The binder covered a largely nonpolar stretch of helix, together with several neighbouring loops, on a mycothiol-dependent maleylpyruvate isomerase metal-binding domain-containing protein from the Terrabacteria group.

Target sequence: MNVDDIWNTIDEQRARTADLLEQLTEDEWSRPSLCEGWTVRDVAAHLTLQQLTVVDLVRMALRHPGGVNTIIRESSRHRARQPTAELIADLRGMIGSRRHNVGILPLETMIDLLVHGQDIAIPLQRDLPMPPDAATAGATRLWSTRGTGKARVFADLPLDGFRLTATDAEWSSGSGPEVRGPISAILLLLSGRRAGLSRLEGDGAGELRRRLAHA

Starting sequence of the 91-residue minibinder: MVFDPPDDDGDGYSMYRPTFLTNVNNDHIDQMMEDVKRDFPVLTDEEVEYFSERFKRVLNMTDVSGYERARRFNNLFWEFVEFIREKLERQ

Predicted structure:
């Protein structure tokens, strides 16, 4: 994907995510997300923090002393105190902008939207489309940084020894018994989410499920 | 921090963000420091230049891994934030 395709996808995902959030009941906003310890509201608030300036980061750091993890967590929870209508309006207000967090690729902004959108939608049993070409670009990025310590934000799932093959895109990586499924399920797996495992099949799928049951 | 809020590591997060520096160059550092100086006028020109030179030095290191470079950059960012905090407290 070229950079213009990435930004067009970001705009589309922001619109889709905002549309989904508008449909949620008050109870649904309070439900757990796929991010441990975070509600749907917390994840939605986190997605409003994708256009921070360095000044914003300095101000957040001054408010929430500690490491970057603490700052992001507490700033997201602080932001989550706003009315849901304001969170939705903020997300929509980003549509058409090319601004992104300092040091974050547009591709990484896109991946953040794709994955966190599922962190909201899956626990609520709601649909949020993930375009196959966007998920393919995301999977390539996450695979390229896997096991190097470079882009690892959270514990990776133990995926070594399998060949992951997309059924709906030209993407395959790794070696060993094959695990096949939609590129969206593969992207979730590469981002540390087990939520897509039921959509993965092939000679390696049983062993992968057993391995991840204890991880 | 590409995808998840951290669950247990206050300081461990900085060790997992080396890839965001691949798109940062010296012009980005210059713009950063100009923006910070404008919004935090307690900082002197000398202090801004001091940190600007240090950020650029870490950014352009070639004798360490990308992971180590990002870790050092992140540690420098926190040093800068603490410096700003101390200056504000002394006003």
């Amino acid at each position: 994907m070229n950079v213009d395709d990435i930004w067009n996808t970001i705009d589309e995902q922001r619109a889709r995510t905002a549309d989904l959030l508008e449909q949620l009941t008050e109870d649904e906003w309070s439900r757990p997300s796929l991010c441990e310890g975070w509600t749907v509201r917390d994840v939605a608030a986190h997605l409003t923090l994708q256009q921070l300036t360095v000044v914003d980061l300095v101000r957040m750091a001054l408010r929430h002393p500690g490491g970057v993890n603490t700052i992001i967590r507490e700033s997201s929870r602080h932001r989550a105190r706003q009315p849901t209508a304001e969170l939705i309006a903020d997300l929509r207000g980003m549509i058409g902008s090319r601004r992104h967090n300092v040091g974050i690729l547009p591709l990484e902004t896109m991946i953040d939207l794709l994955v966190h959108g599922q962190d909201i939608a899956i626990p609520l049993q709601r649909d949020l489309p993930m375009p196959p070409d966007a998920a393919t670009a995301g999977a390539t990025r996450l695979w390229s940084t896997r096991g190097t310590g470079k882009a690892r934000v959270f514990a990776d799932l133990p995926l070594d020894g399998f060949r992951l093959t997309a059924t709906d895109a030209e993407w395959s990586s790794g070696s060993g018994p094959e695990v096949r499924g939609p590129i969206s399920a593969i992207l979730l797996l590469l981002s540390g989410r087990r939520a897509g495992l039921s959509r993965l099949e092939g000679d390696g799928a049983g062993e992968l499920r057993r391995r991840l049951a204890h991880a | 921090m590409v995808f998840d809020p951290p669950d247990d590591d206050g300081d461990g997060y900085s060790m997992y963000r080396p890839t965001f520096l691949t798109n940062v160059n010296n012009d980005h550092i210059d713009q950063m420091m100009e923006d910070v100086k404008r919004d935090f006028p307690v900082l002197t020109d000398e202090e801004v230049e001091y940190f600007s030179e240090r950020f650029k030095r870490v950014l352009n290191m070639t004798d360490v891994s990308g992971y180590e470079r990002a870790r050092r950059f992140n540690n420098l960012f926190w040093e800068f934030v603490e410096f700003i905090r101390e200056k504000l407290e002394r006003q």

Helices 2 and 4 of the binder lay against the target's Val54, Val55, Leu57, Val58, Ala61 and Leu62, while helix 1 reached the target loops bearing Gly103, Leu105 and Lys150. Every structure described here, and every gain, loss or lack of change, was estimated by computation rather than measured. Each mutant was compared with its parent sequence, the best design up to that point.

## Mutant 1: Arg85Glu

Arg85, in binder helix 4, hydrogen-bonded to the backbone of target Leu62 and rested against Leu62 and Pro65. Replacing it with glutamate was predicted to weaken binding, and the mutation was dropped. Glu85 kept only the packing with Leu62. A negative charge may have been poorly suited to this nonpolar helix end, where backbone carbonyls tend to be exposed.

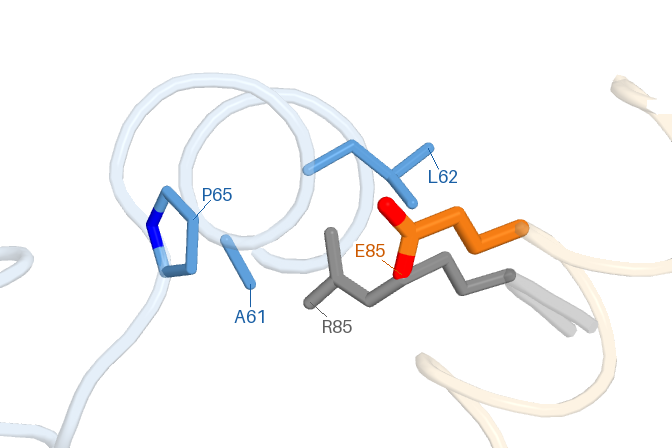
Arg85Glu beside target Ala61, Leu62 and Pro65, with the old side chain in gray, the new one in orange and target residues in blue. In every panel, a dashed line is a polar contact in that particular model; the text counts only contacts that most of the models share.

## Mutant 2: Arg17Asn + Pro18Tyr

In binder helix 1, Arg17 grazed target Lys150 and Val153, and Pro18 lay against Lys150. Changing both gave a large predicted gain, and this mutant became the parent sequence. Asn17 only brushed target Val68, as Tyr18 did Gly149 and Lys150. However, the binder shifted, bringing its Met15 against target Ala151 and letting its Tyr16 meet Leu57 and hydrogen-bond to the Val102 backbone. Removing a proline may have let the helix settle differently, although neither mutation could be credited alone.

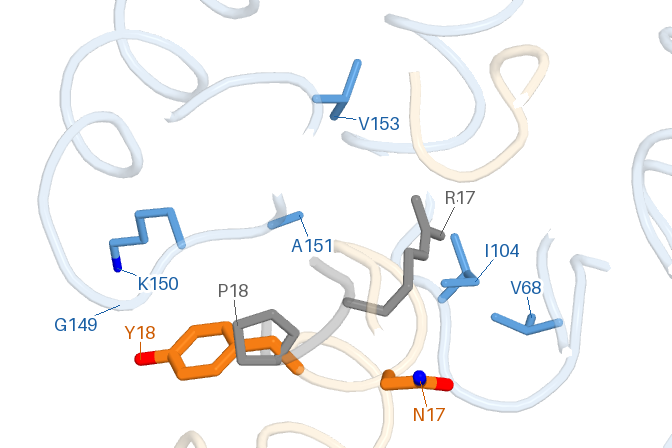
Arg17Asn + Pro18Tyr with target Val68, Gly149, Lys150 and Val153.

## Mutant 3: Trp78Lys

Trp78 of binder helix 4 covered target Ala61, Pro65, Gly67 and Ile71. Lysine in its place was predicted to strengthen binding and was carried forward. Lys78 lay along target Gly66 and Gly67, and binder Arg85 gained a hydrogen bond to the Ala61 backbone. A flexible polar side chain probably suited this glycine-rich loop better than a bulky ring.

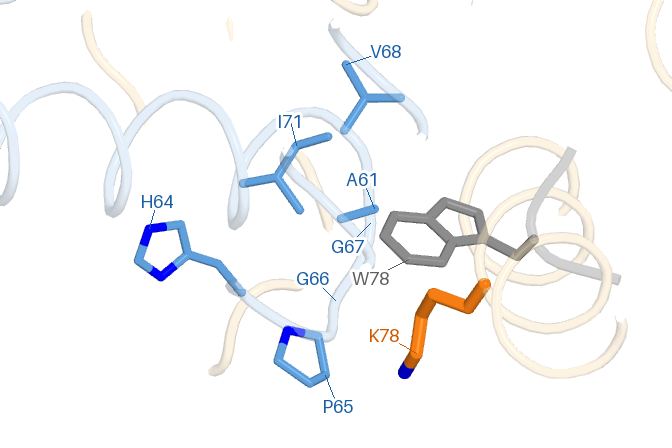
Trp78Lys with target Ala61, Pro65, Gly66, Gly67 and Ile71.

## Mutant 4: Tyr16Phe

Tyr16, in binder helix 1, sat among target Leu57, Val68, Ile72 and Ile104 and hydrogen-bonded to the Val102 backbone. Removing its hydroxyl left predicted binding about the same, so tyrosine stayed. Phe16 lost the bond but still met Val68 and Ile104, suggesting that the ring mattered more than the hydroxyl.

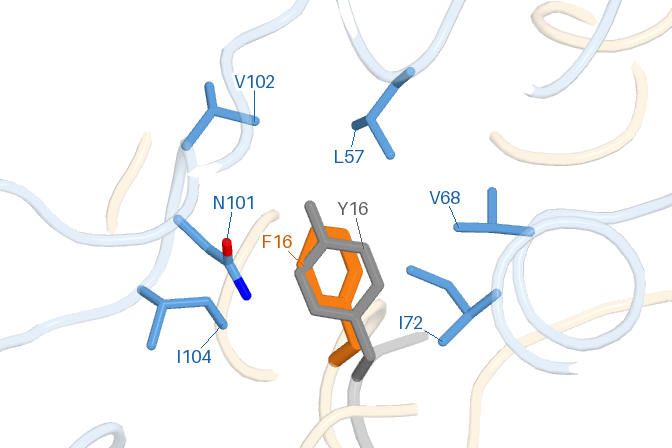
Tyr16Phe among target Leu57, Val68, Ile72, Val102 and Ile104.

## Mutant 5: Pro6Thr

Pro6, in the binder's N-terminal loop, made only glancing contact with target Arg73. The threonine mutant was a better predicted binder and became the parent sequence. Thr6 rested on target Glu36, while binder Val2 reached target Val115 and binder Phe3 reached Trp38 and Asn69. Releasing the proline's backbone constraint may have helped the loop fit the surface.

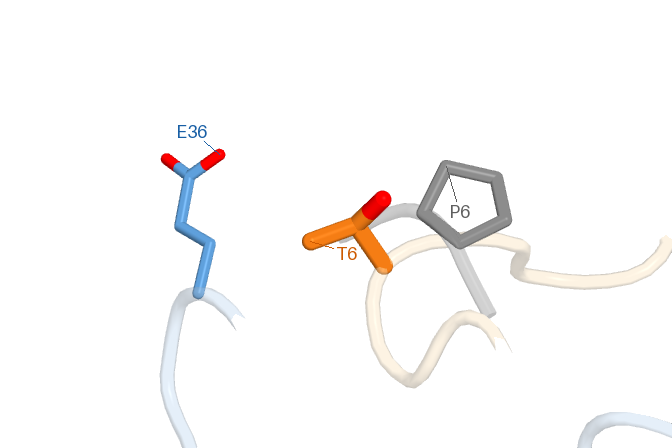
Pro6Thr next to target Glu36.

## Mutant 6: Asp7Thr

The next binder residue, Asp7, formed a hydrogen bond with target Asn69 and a salt bridge with Arg152. Threonine had little predicted effect and was not adopted. It lost both interactions but preserved the packing on Asn69 and a main-chain hydrogen bond to target Arg73. The charge therefore appeared dispensable.

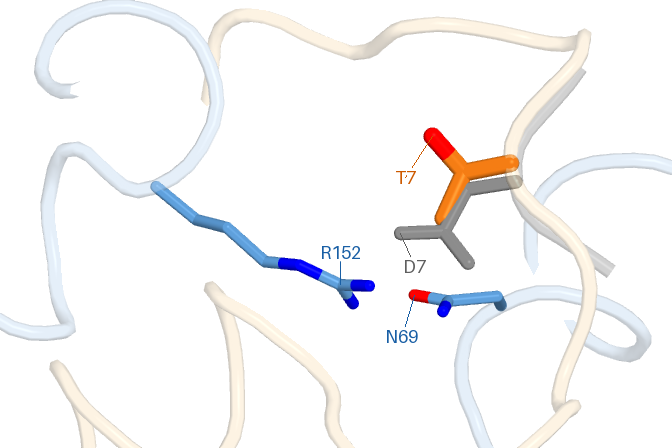
Asp7Thr with target Asn69 and Arg152.

## Mutant 7: Phe20His

Phe20 of binder helix 1 lay over target Val102 and Gly103. Histidine was predicted to destabilize the complex greatly, and the parent sequence was retained. His20 scarcely reached Gly103, and distant hydrogen bonds from binder Met1 and Asp9 disappeared. The smaller, more polar ring was probably a poor match for a site that favored a hydrophobic side chain.

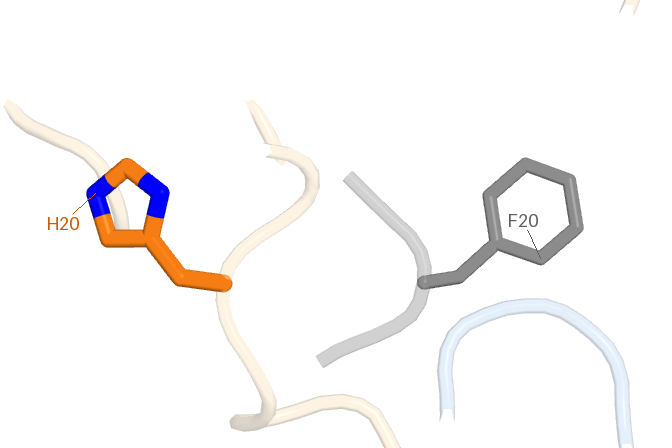
Phe20His with the old binder laid onto the new pose and no target residue close enough to be drawn.

## Mutant 8: Asp35Thr + Val36Ser

In binder helix 2, Asp35 lightly touched target Val54 and Val55, and Val36 pressed against Val54. The double mutation produced a large predicted loss and was discarded. Thr35 gained packing on Val55, but Ser36 left Val54 and only skimmed Val55. Losing the valine-to-valine hydrophobic contact was a plausible cause, as was placing two weak helix formers side by side; the mutations were not tested separately.

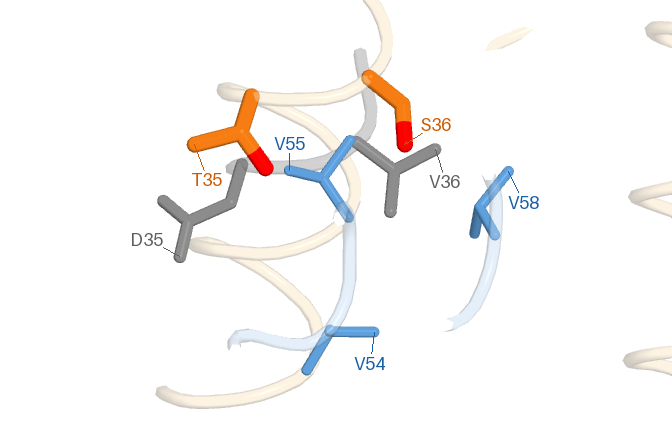
Asp35Thr + Val36Ser facing target Val54, Val55 and Val58.

## Mutant 9: Asp39Tyr

Further along binder helix 2, Asp39 touched target Val55 and formed a salt bridge with Arg59. With tyrosine there, predicted binding was essentially unchanged, and aspartate was kept. Tyr39 leaned on both target residues and hydrogen-bonded to Arg59. Either these contacts replaced the salt bridge or it had contributed little.

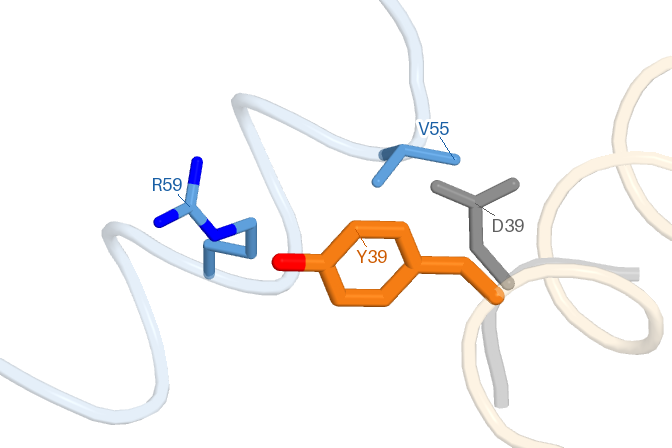
Asp39Tyr beside target Val55 and Arg59.

## Mutant 10: Asp9Glu + Tyr13Phe

In the binder's N-terminal loop, Asp9 hydrogen-bonded to target Gly67, Asn69 and Thr70, while Tyr13 bonded to the Gly149 backbone and lay on Arg152. Together the mutations were predicted to be neutral and were set aside. Glu9 bonded to the backbone of target Gly67, Val68 and Asn69, and Phe13 rested on Gly149. The longer carboxylate apparently found a comparable grip on the same target segment.

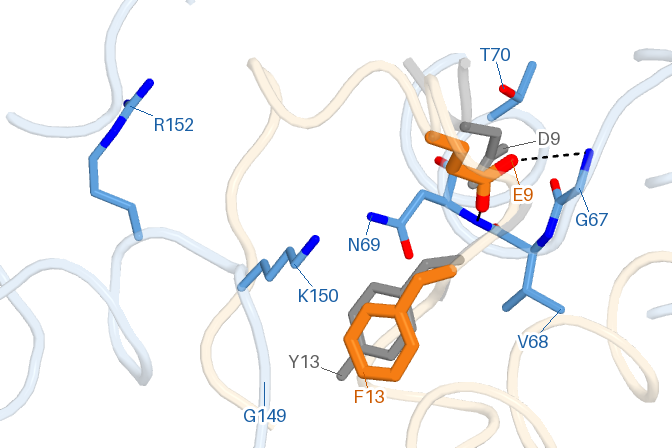
Asp9Glu + Tyr13Phe with target Gly67, Asn69, Thr70, Gly149 and Arg152.

## Mutant 11: Phe20Met + Asp39Ala

These mutations replaced the binder's ring over target Val102 and Gly103 and its carboxylate paired with target Arg59. Neither a gain nor a loss was predicted, and the parent sequence stood. Met20 still covered Gly103, and Ala39 met target Val55 without a salt bridge. Set against the histidine result, this suggested that position 20 needed nonpolar bulk more than aromaticity, and that the charge at 39 was optional.

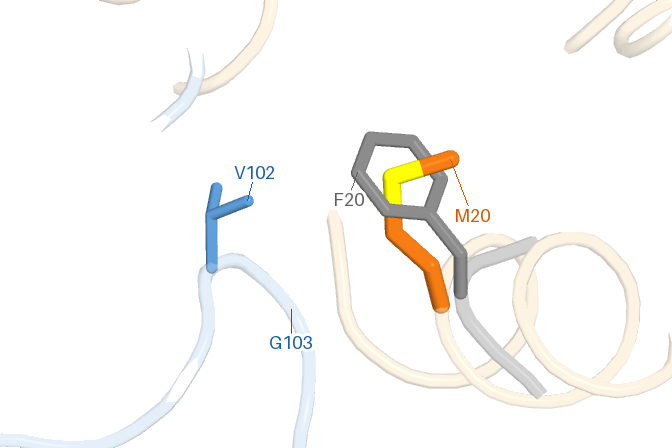
Phe20Met over target Val102 and Gly103.

## Mutant 12: Ile84Ala

Ile84, in binder helix 4, contacted target Leu62. Shortening it to alanine made little difference to predicted binding, and isoleucine remained. Ala84 had no consistent contact with the target. Binder Phe40, Val81 and Arg85 also surrounded Leu62, which may have made the isoleucine redundant.

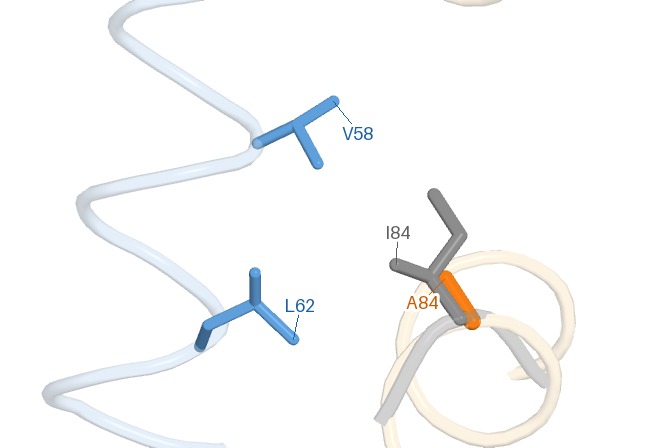
Ile84Ala near target Val58 and Leu62.

## Mutant 13: Arg85Leu

In the current parent sequence, binder Arg85 hydrogen-bonded to the backbone of target Ala61 and touched Leu62 and Pro65. The leucine mutant was an equivalent predicted binder and was not pursued. Like glutamate earlier, Leu85 retained only the Leu62 contact. Glutamate's charge thus seemed a likelier cause of that earlier loss than the missing hydrogen bond, although the parent sequences differed.

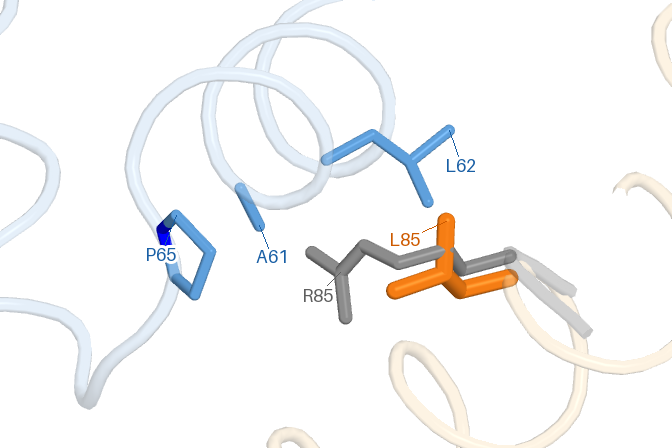
Arg85Leu beside target Ala61, Leu62 and Pro65.

## Mutant 14: Lys78Glu + Ile84Thr

On binder helix 4, Lys78 lay along target Gly66 and Gly67, and Ile84 met Leu62. The predicted stability of the complex held steady when both were replaced, and neither mutation was kept. Glu78 touched the same glycines and added a hydrogen bond to the Gly67 backbone, whereas Thr84 made no lasting contact. Since either charge was tolerated at 78, the earlier gain there probably came from removing tryptophan.

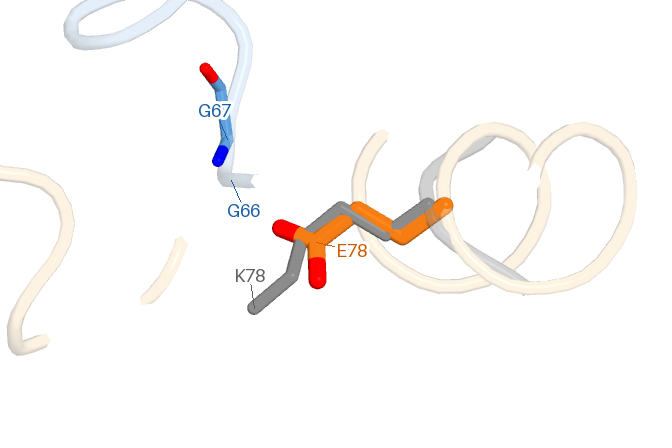
Lys78Glu against target Gly66 and Gly67.

## Mutant 15: Pro5Gly

Pro5 of the binder's N-terminal loop nestled against target Cys35, Trp38 and Arg73. Glycine was predicted to weaken binding, so proline was retained. Gly5 made only faint contact with target Cys35 and Glu36, and binder Phe3 lost its packing on His46 and Ile72. This proline probably supplied both a nonpolar surface and the stiffness to position its neighbours.

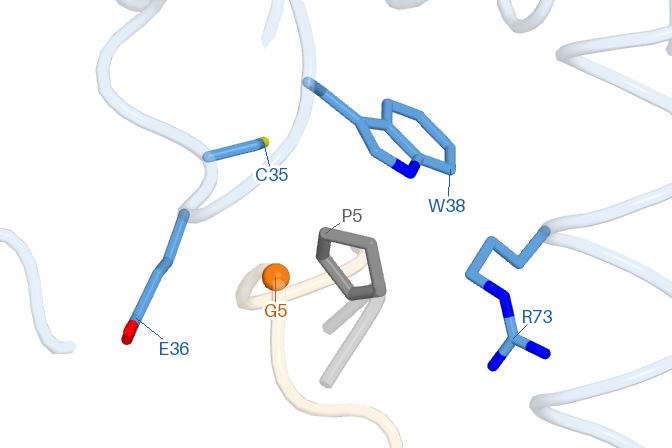
Pro5Gly with target Cys35, Glu36, Trp38 and Arg73.

## Mutant 16: Asp7Phe

Binder Asp7, the loop residue paired with target Asn69 and Arg152, was exchanged for an aromatic one. Predicted binding stayed level, and the parent sequence was unchanged. Phe7 lay against both target residues, and its main chain hydrogen-bonded to Asn69 and Arg73. As with threonine, the backbone seemed to matter more here than the side chain.

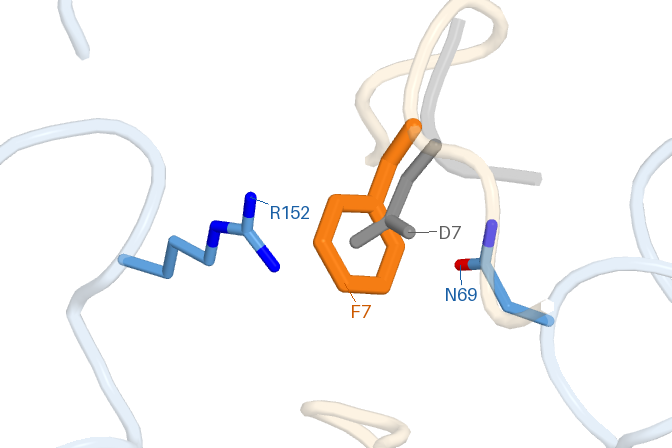
Asp7Phe with target Asn69 and Arg152.

## Mutant 17: Phe3Tyr + Ser14Trp

In the binder's N-terminal loop, Phe3 sat among target Trp38, His46, Asn69, Ile72 and Arg73, and Ser14 hydrogen-bonded to Asn69. Enlarging both gave a poorer predicted binder, which was rejected. Tyr3 gained hydrogen bonds to target Arg73 and Arg193 but lost packing on His46, Asn69 and Ile72. Trp14 covered target Val68 and Asn69, while binder Asp7 lost its hold on Asn69 and Arg73. Either added group could have displaced the loop.

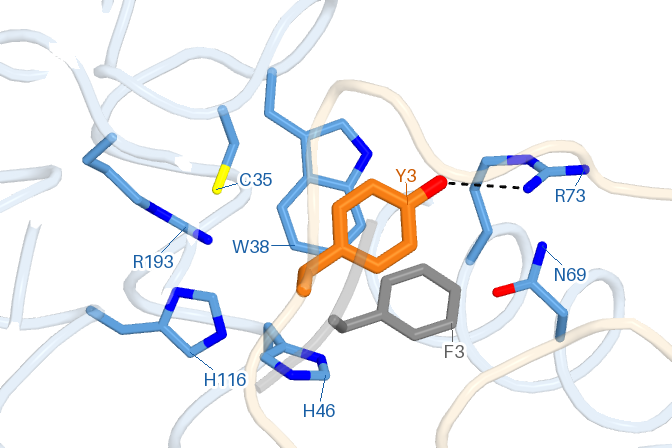
Phe3Tyr among target Trp38, His46, Asn69, Arg73, His116 and Arg193.

## Mutant 18: Tyr18His

Tyr18 of binder helix 1 by now rested on target Gly149 and Lys150. Histidine caused no appreciable change in predicted binding and was not carried forward. His18 only grazed target Thr148 and Gly149, suggesting that the tyrosine's own packing contributed little.

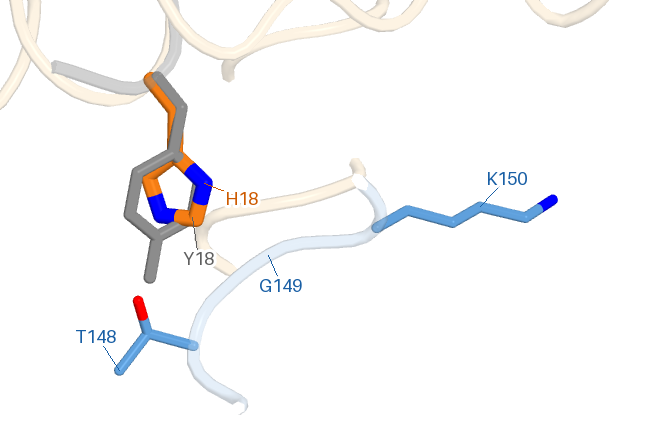
Tyr18His near target Thr148, Gly149 and Lys150.

## The best design and what the predictions favored

The best design was mutant 5, which carried Pro6Thr + Arg17Asn + Pro18Tyr + Trp78Lys and was a far better predicted binder than the starting sequence.

Final sequence: MVFDPTDDDGDGYSMYNYTFLTNVNNDHIDQMMEDVKRDFPVLTDEEVEYFSERFKRVLNMTDVSGYERARRFNNLFKEFVEFIREKLERQ

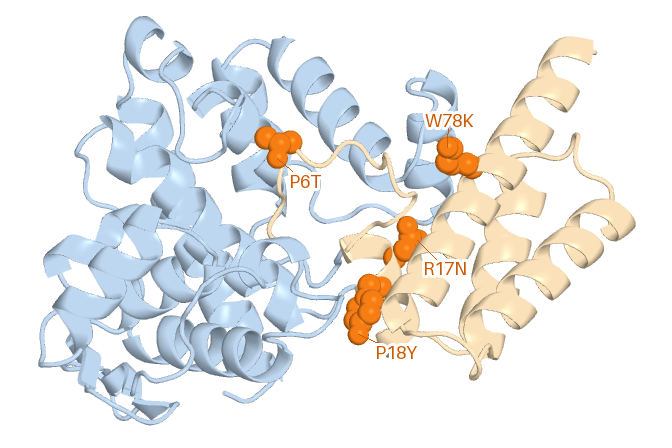
The whole final complex, with the target in pale blue, the binder in pale orange and the side chains that differ from the start as orange spheres.

The predictions favored a binder that held three regions of the target. In the binder's N-terminal loop, nonpolar Phe3 and Pro5 fitted around target Trp38 and Arg73, with threonine preferred to proline at 6 and a carboxylate at 9 bonding to the backbone near target Asn69. In helix 1, an aromatic ring at 16 and a sizeable hydrophobic residue at 20 covered the target loop from Val102 to Ile104. Asparagine at 17 with tyrosine or histidine at 18 was preferred to the original arginine and proline.

Along the target helix from Val54 to Leu62, the modelled interface rested on the binder's nonpolar Met32, Val36, Phe40, Phe77 and Val81, although only Val36 was varied. Beside this patch, position 78 favored a flexible polar residue of either charge over tryptophan. Binder positions 7, 39 and 84 were permissive.

The changes to avoid were glycine at 5, histidine at 20, glutamate at 85, and the pairs Asp35Thr + Val36Ser and Phe3Tyr + Ser14Trp. Overall, the predictions favored preserving well-fitted hydrophobic contacts over preserving any one salt bridge.